Side-chain variants of a minibinder against a GIY-YIG domain-containing protein

The target was a GIY-YIG domain-containing protein: MHFVYIVRCADGTLYTGYALDPDERVKVHNSGRGAHYTAGRRPVCLVYSESFATKSAALRREHRLKRCTRAQKQALISTAGRD

The starting binder was: QNPSKYPALSKRMFRRLNKAASGAIDLISEFGISPPRKVERVMESIFEAMAKEHGVRQTPARRNAYMEMARRKYAAR

Modelled complex:
């Protein structure tokens, strides 16, 4: 499966990414070997994830999420509970 | 969306709330959010986050106007 995810950084900012395994990717971020943005804002925690059957679908969603405002990302995070 | 329907709002505040409502509907549509409870939560969360980000006081008049704008846009889809 292919995942698009959002992490919340220590300064309260949000970072959007793509991974095959979001939980392992978060460990990489927290080790400082992830992205430059997150390395200076550790620790980060996973607050949103969404799975896709194909990489192209996940990358299209990642691109869309990166255009979301903070308000829109927060709204998505707020729906990340049970159905 | 008719600004004269909300006389307690300045023209700037009306435009801000109306834009936020449009953004909520776009998000709901694009991300396939369908349970009514989650649709309403997106609408509410967008208002709250916009108010916090811009230092806008959350008054009943502003919240009610925003929710009416958002619900009308959702119904018109």
């Amino acid at each position: 499966m292919h995942f698009v995810y959002i992490v919340r950084c220590a300064d309260g900012t949000l970072y959007t990414g793509y991974a095959l395994d979001p939980d392992e990717r978060v460990k990489v971020h927290n080790s400082g070997r992830g992205a430059h943005y997150t390395a200076g804002r550790r620790p980060v925690c996973l607050v949103y994830s969404e799975s896709f059957a194909t990489k192209s679908a996940a990358l299209r969603r990642e691109h869309r999420l990166k255009r979301c405002t903070r308000a829109q990302k927060q709204a998505l995070i707020s729906t990340a509970g049970r159905d | 969306q008719n600004p004269s329907k909300y006389p307690a709002l300045s023209k700037r505040m009306f435009r801000r709330l109306n834009k936020a409502a449009s953004g909520a509907i776009d998000l709901i549509s694009e991300f396939g959010i369908s349970p009514p409870r989650k649709v309403e939560r997106v609408m509410e969360s967008i208002f709250e986050a916009m108010a916090k980000e811009h230092g806008v006081r959350q008054t009943p008049a502003r919240r009610n106007a925003y929710m009416e704008m958002a619900r009308r846009k959702y119904a018109a889809r």

All structures and effects on binding described here came from computational prediction, and are presumably reasonable guesses rather than measurements.

The first design introduced L27F into the binder's first helix, where leucine lay against target Q72 and L76. Predicted binding was essentially unchanged, and the starting sequence remained the working design. Phenylalanine reached the same residues, while gains elsewhere may have offset losses that included the hydrogen bond from the binder's G23 backbone to target Q72.

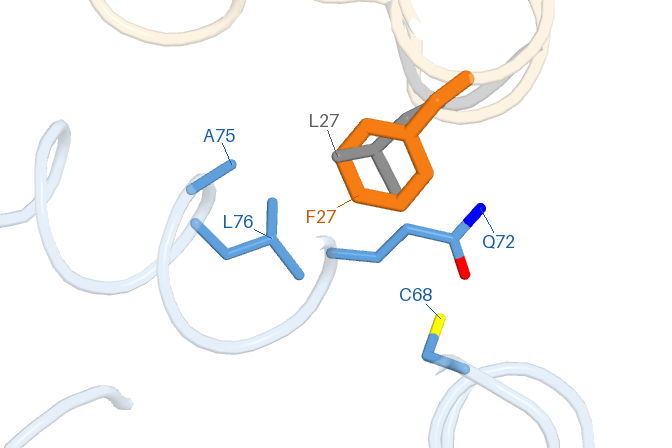
Binder mutation L27F, with the old side chain in gray, the new one in orange, and target C68, Q72, A75 and L76 in blue. The close-ups each come from a single predicted structure, whose polar contacts are dashed; the discussion ignores those that don't recur across predictions.

The second design combined D26E, at a first-helix position with no steady target contact, and I46H, where the second helix met target A71, Q72 and A75. It was predicted to bind better and became the working design. Binder E26 formed a salt bridge with target R64 and a hydrogen bond to Q72, H46 kept isoleucine's partners, and binder V42 reached target T79. Glutamate's extra length may have helped, but neither mutation was tested alone.

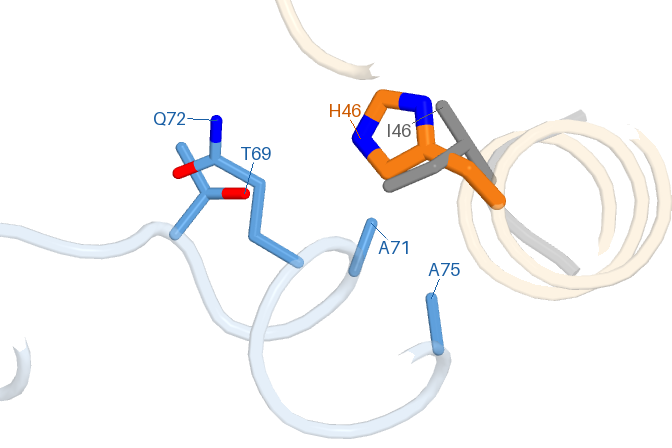
I46H beside target T69, A71, Q72 and A75.

H46N next replaced the histidine resting on target A71, Q72 and A75. This design scored far below the working design and was set aside. It could not be placed reliably on the target, perhaps because the smaller, polar asparagine covered this patch poorly.

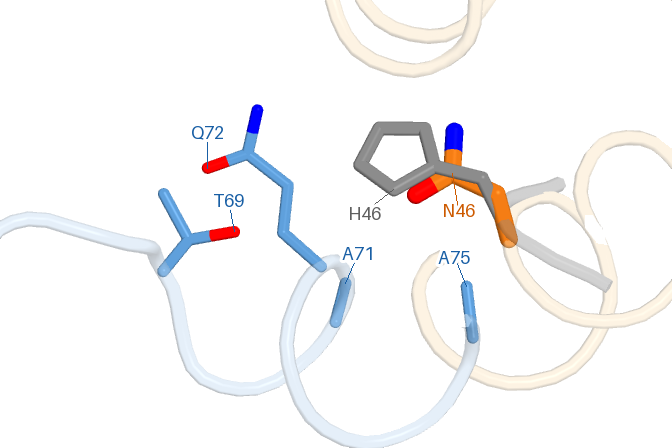
H46N with target T69, A71, Q72 and A75.

E30Q removed the charge from a first-helix glutamate that lay against target R64 and formed a salt bridge with it. Predicted binding stayed about the same, and the mutation was not kept. Glutamine only grazed target R61 and R64, and binder E26 and F31 also lost their contacts with R64. Charge pairing with this arginine therefore seemed to contribute little overall.

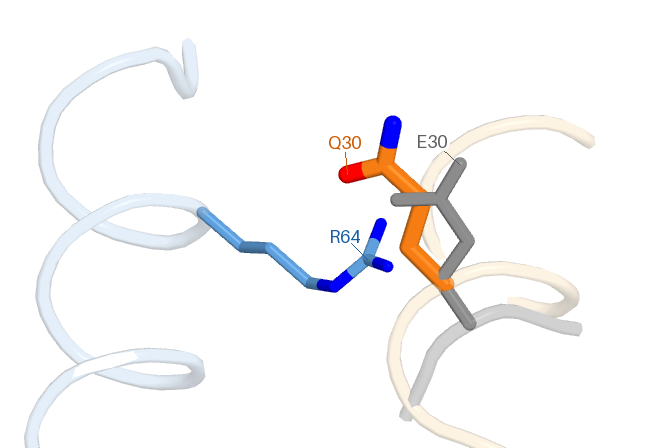
E30Q next to target R64.

E26Y and F31Q were made together. Binder E26 had bonded with target R64 and Q72, while F31 had nestled among target R61, R64, L65, C68 and L76. The pair greatly underperformed in silico and was dropped. No dependable bound arrangement emerged. Replacing an aromatic ring with an amide beside two leucines was a plausible cause, although the tyrosine may also have contributed.

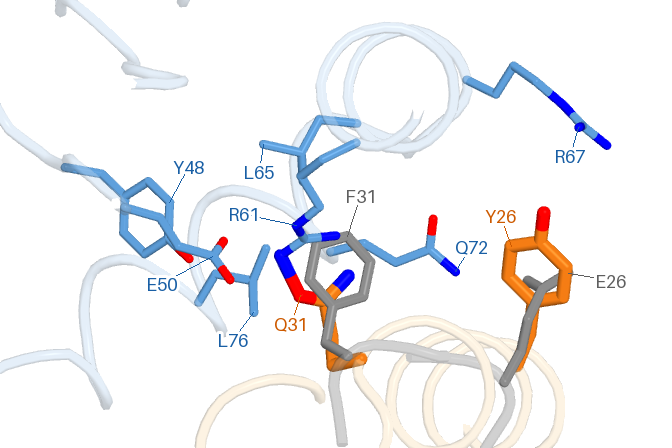
F31Q and E26Y with target Y48, E50, R61, L65, R67, Q72 and L76.

L27N changed the binder leucine that touched target Q72 and L76. The result was a much poorer predicted binder, so leucine stayed. The variant's position on the target was uncertain. Since phenylalanine had been tolerated, this site appeared to need a hydrophobic side chain more than one exact shape.

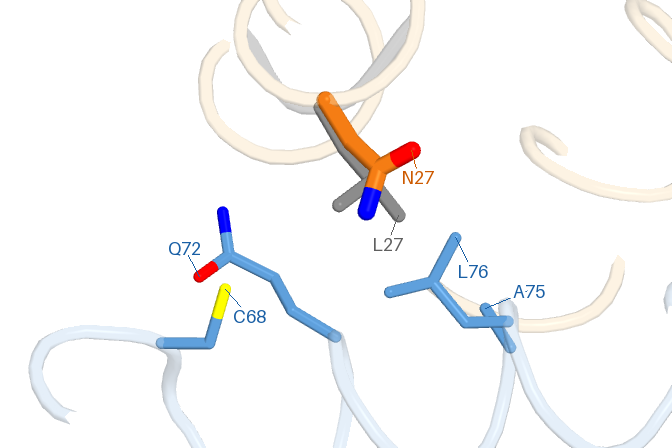
L27N overlaid on the working design's pose, with target C68, Q72, A75 and L76.

E30A cut the binder glutamate paired with target R64 back to a methyl group. This variant scored above the working design and took its place. Alanine still touched R64, but the salt bridge was gone, as were the bonds from binder E26 to target R64 and Q72. These losses did not explain the gain. Alanine favors helices and has no polar side-chain group to desolvate, which might explain why it helped when glutamine did not.

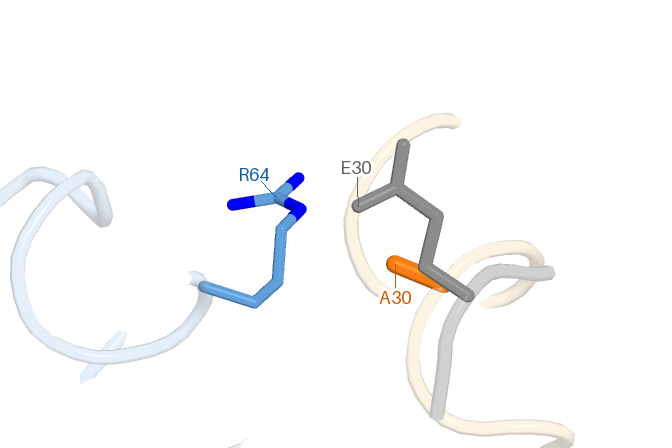
E30A next to target R64.

In the second helix, A49V enlarged an alanine that sat against target A71 and Q74. Predicted binding was sharply reduced, and alanine was retained. Valine kept both partners, and binder E53 gained a salt bridge with target R70 and a contact with A71, but binder L27 lost target L76. The branched side chain may have shifted the binder away from that hydrophobic contact.

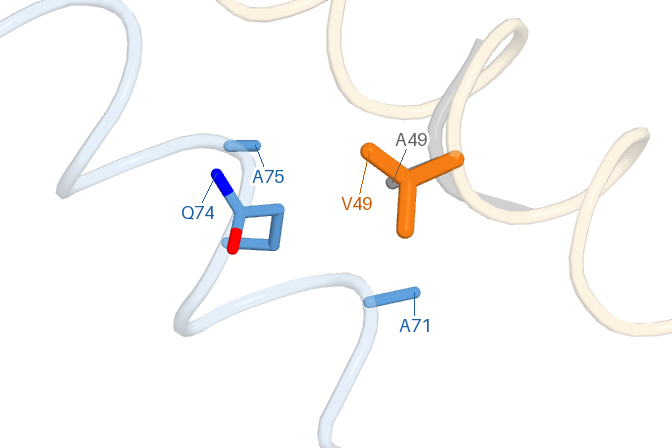
A49V facing target A71, Q74 and A75.

H46N was then tried in the presence of A30, again replacing the ring that met target A71, Q72 and A75. The design was predicted to bind far worse and was discarded. Once more no reliable complex was obtained, suggesting that asparagine suited this site poorly with either glutamate or alanine at binder position 30.

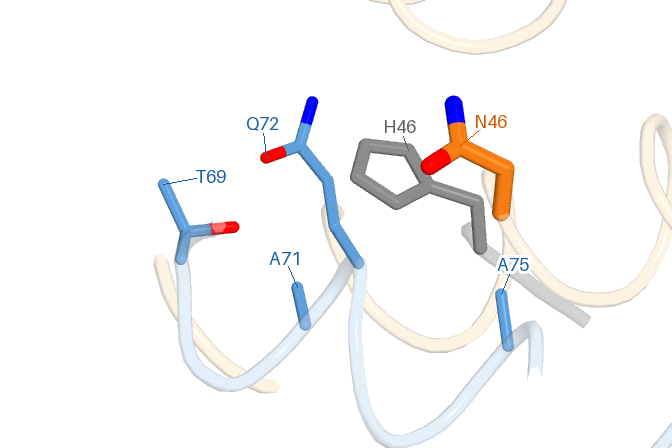
H46N near target T69, A71, Q72 and A75.

H46M substituted a flexible, nonpolar chain for the same histidine over target A71, Q72 and A75. It scored below the working design, which kept histidine. Methionine touched the same residues, so the contacts offered no explanation. Its length may have preserved coverage that asparagine could not, while fitting less precisely than a rigid ring.

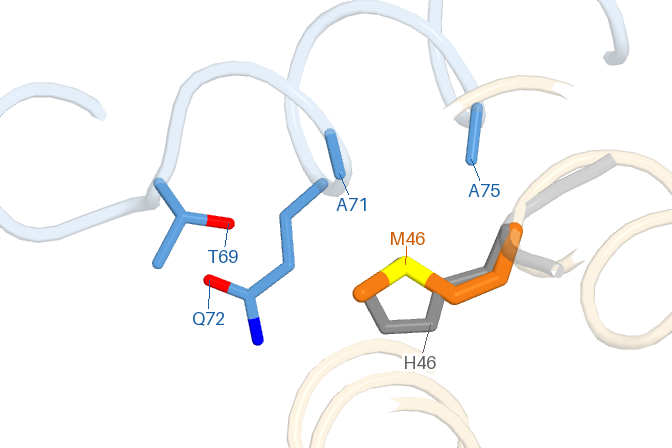
H46M with target T69, A71, Q72 and A75.

S45M lengthened the neighboring binder serine, which lay against target A75. Predicted binding fell steeply, and the mutation was not carried forward. The binder had no well-defined placement, possibly because the helices approached too closely here to accommodate methionine.

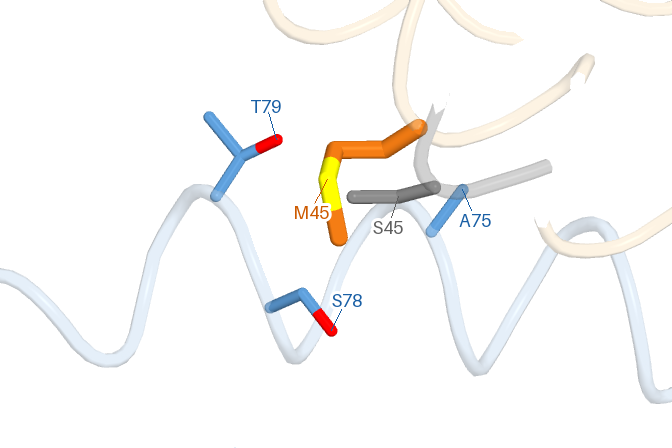
S45M opposite target A75, S78 and T79.

The next design paired H46V with E53W, altering the histidine on target A71, Q72 and A75 and a second-helix glutamate that touched target R70. It was a far poorer predicted binder, and neither mutation was kept. Its bound geometry could not be trusted. Valine may have been too short or tryptophan too bulky, but their effects could not be separated.

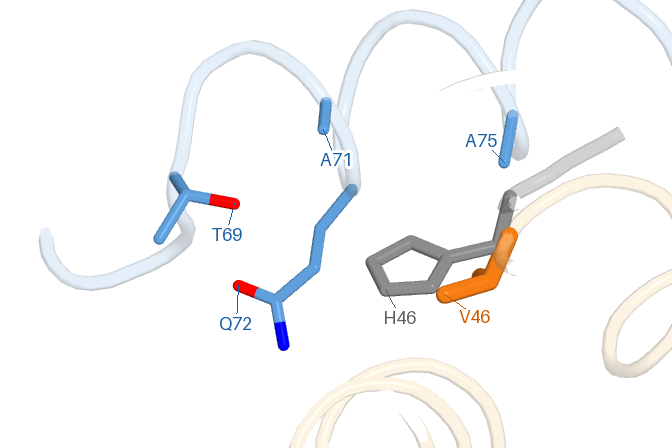
H46V beside target T69, A71, Q72 and A75.

K38Q neutralized a second-helix lysine that only brushed target T79 and A80. The design scored far below the working design, so lysine remained. Glutamine made no steady target contact, and the loss of so marginal an interaction did not account for so large an effect.

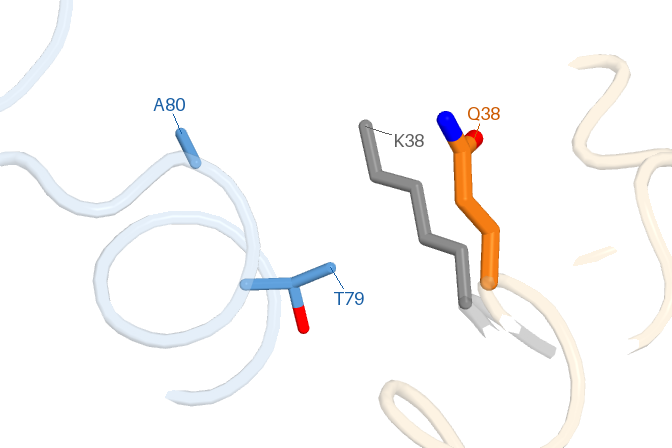
K38Q with target T79 and A80.

V42I, at the binder valine resting on target T79, was combined with H46N, at the histidine over target A71, Q72 and A75. The combination underperformed by a wide margin in silico and was dropped. No convincing complex was modelled. H46N alone had already behaved this way, so little could be inferred about isoleucine.

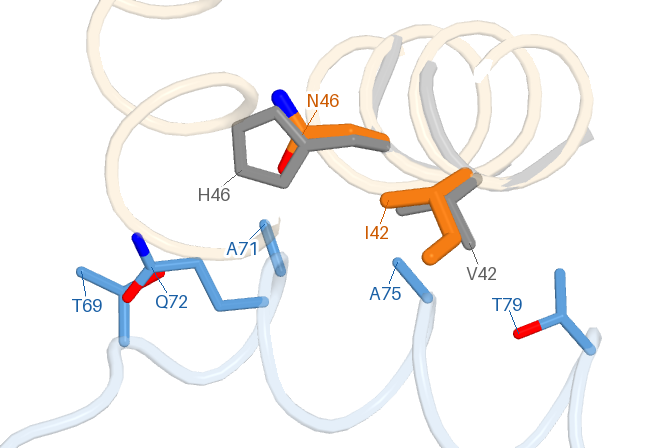
H46N and V42I with target T69, A71, Q72, A75 and T79.

S45A removed the hydroxyl from the binder serine facing target A75. Predicted binding was improved, and this became the working design. Alanine kept the same contact. Taken with the methionine result, this suggested a tight, nonpolar site suited to a small residue that also supports the helix.

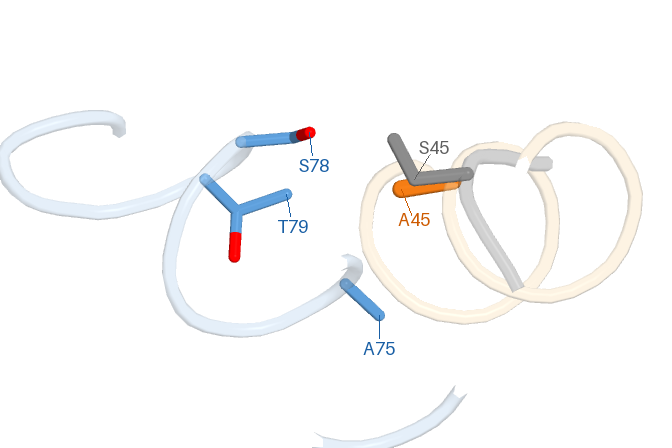
S45A opposite target A75, S78 and T79.

T59S changed a binder loop residue that had no steady contact with the target. The design scored about level with the working design, and threonine was retained. Serine likewise made no lasting contact, as would be expected of a conservative mutation away from the interface.

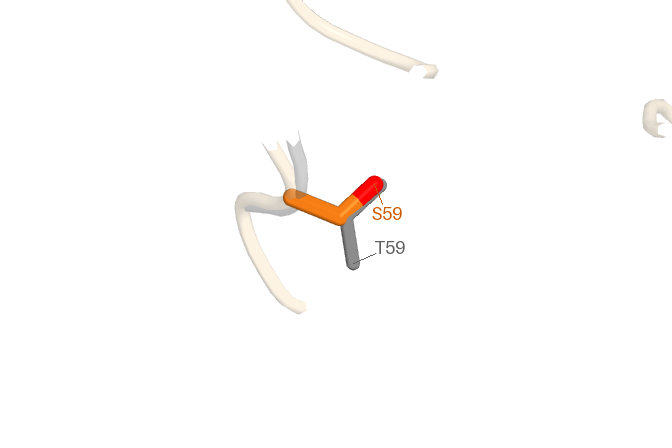
T59S, with no target residue close enough to be drawn.

The best design overall carried D26E, E30A, S45A and I46H. It was predicted to bind far better than the starting binder, and its interface was modelled with confidence.

Its sequence was: QNPSKYPALSKRMFRRLNKAASGAIELISAFGISPPRKVERVMEAHFEAMAKEHGVRQTPARRNAYMEMARRKYAAR

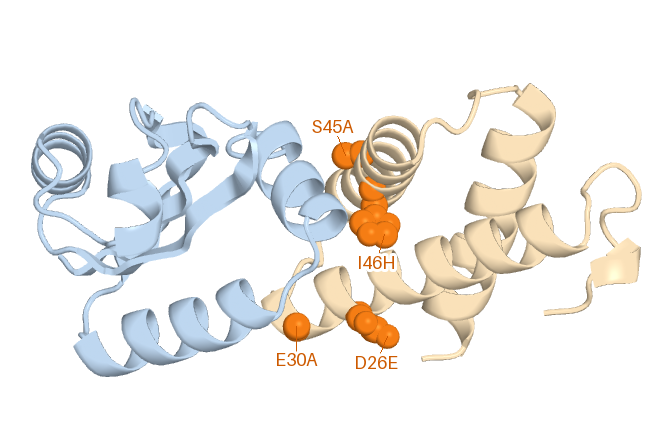
The whole final complex, with the target in pale blue, the binder in pale orange, and side chains that differ from the start as orange spheres.

Taken together, the predictions favored two binder helices fitted closely against a mostly helical target surface. On the first, L27 lay against target Q72 and L76, F31 spanned target R61, R64, L65, C68 and L76, and the binder's G23 backbone hydrogen-bonded to target Q72. Binder position 27 called for a hydrophobic residue, as position 31 probably did, although it was never changed alone. Alanine was preferred at position 30, and salt bridges to target R64 appeared dispensable.

On the second helix, the predictions favored alanine at position 45, against target A75, and at position 49, against target A71 and Q74. Between them, histidine at position 46 covered target A71, Q72 and A75 and was preferred to methionine and especially asparagine. Binder R41, V42 and E53 extended the interface to target R82, T79 and R70, respectively, and lysine was preferred to glutamine at binder position 38 for reasons that remained unclear. The changes to avoid, by these predictions, were chiefly a small polar residue at position 27 or 46 and added bulk at position 45 or 49.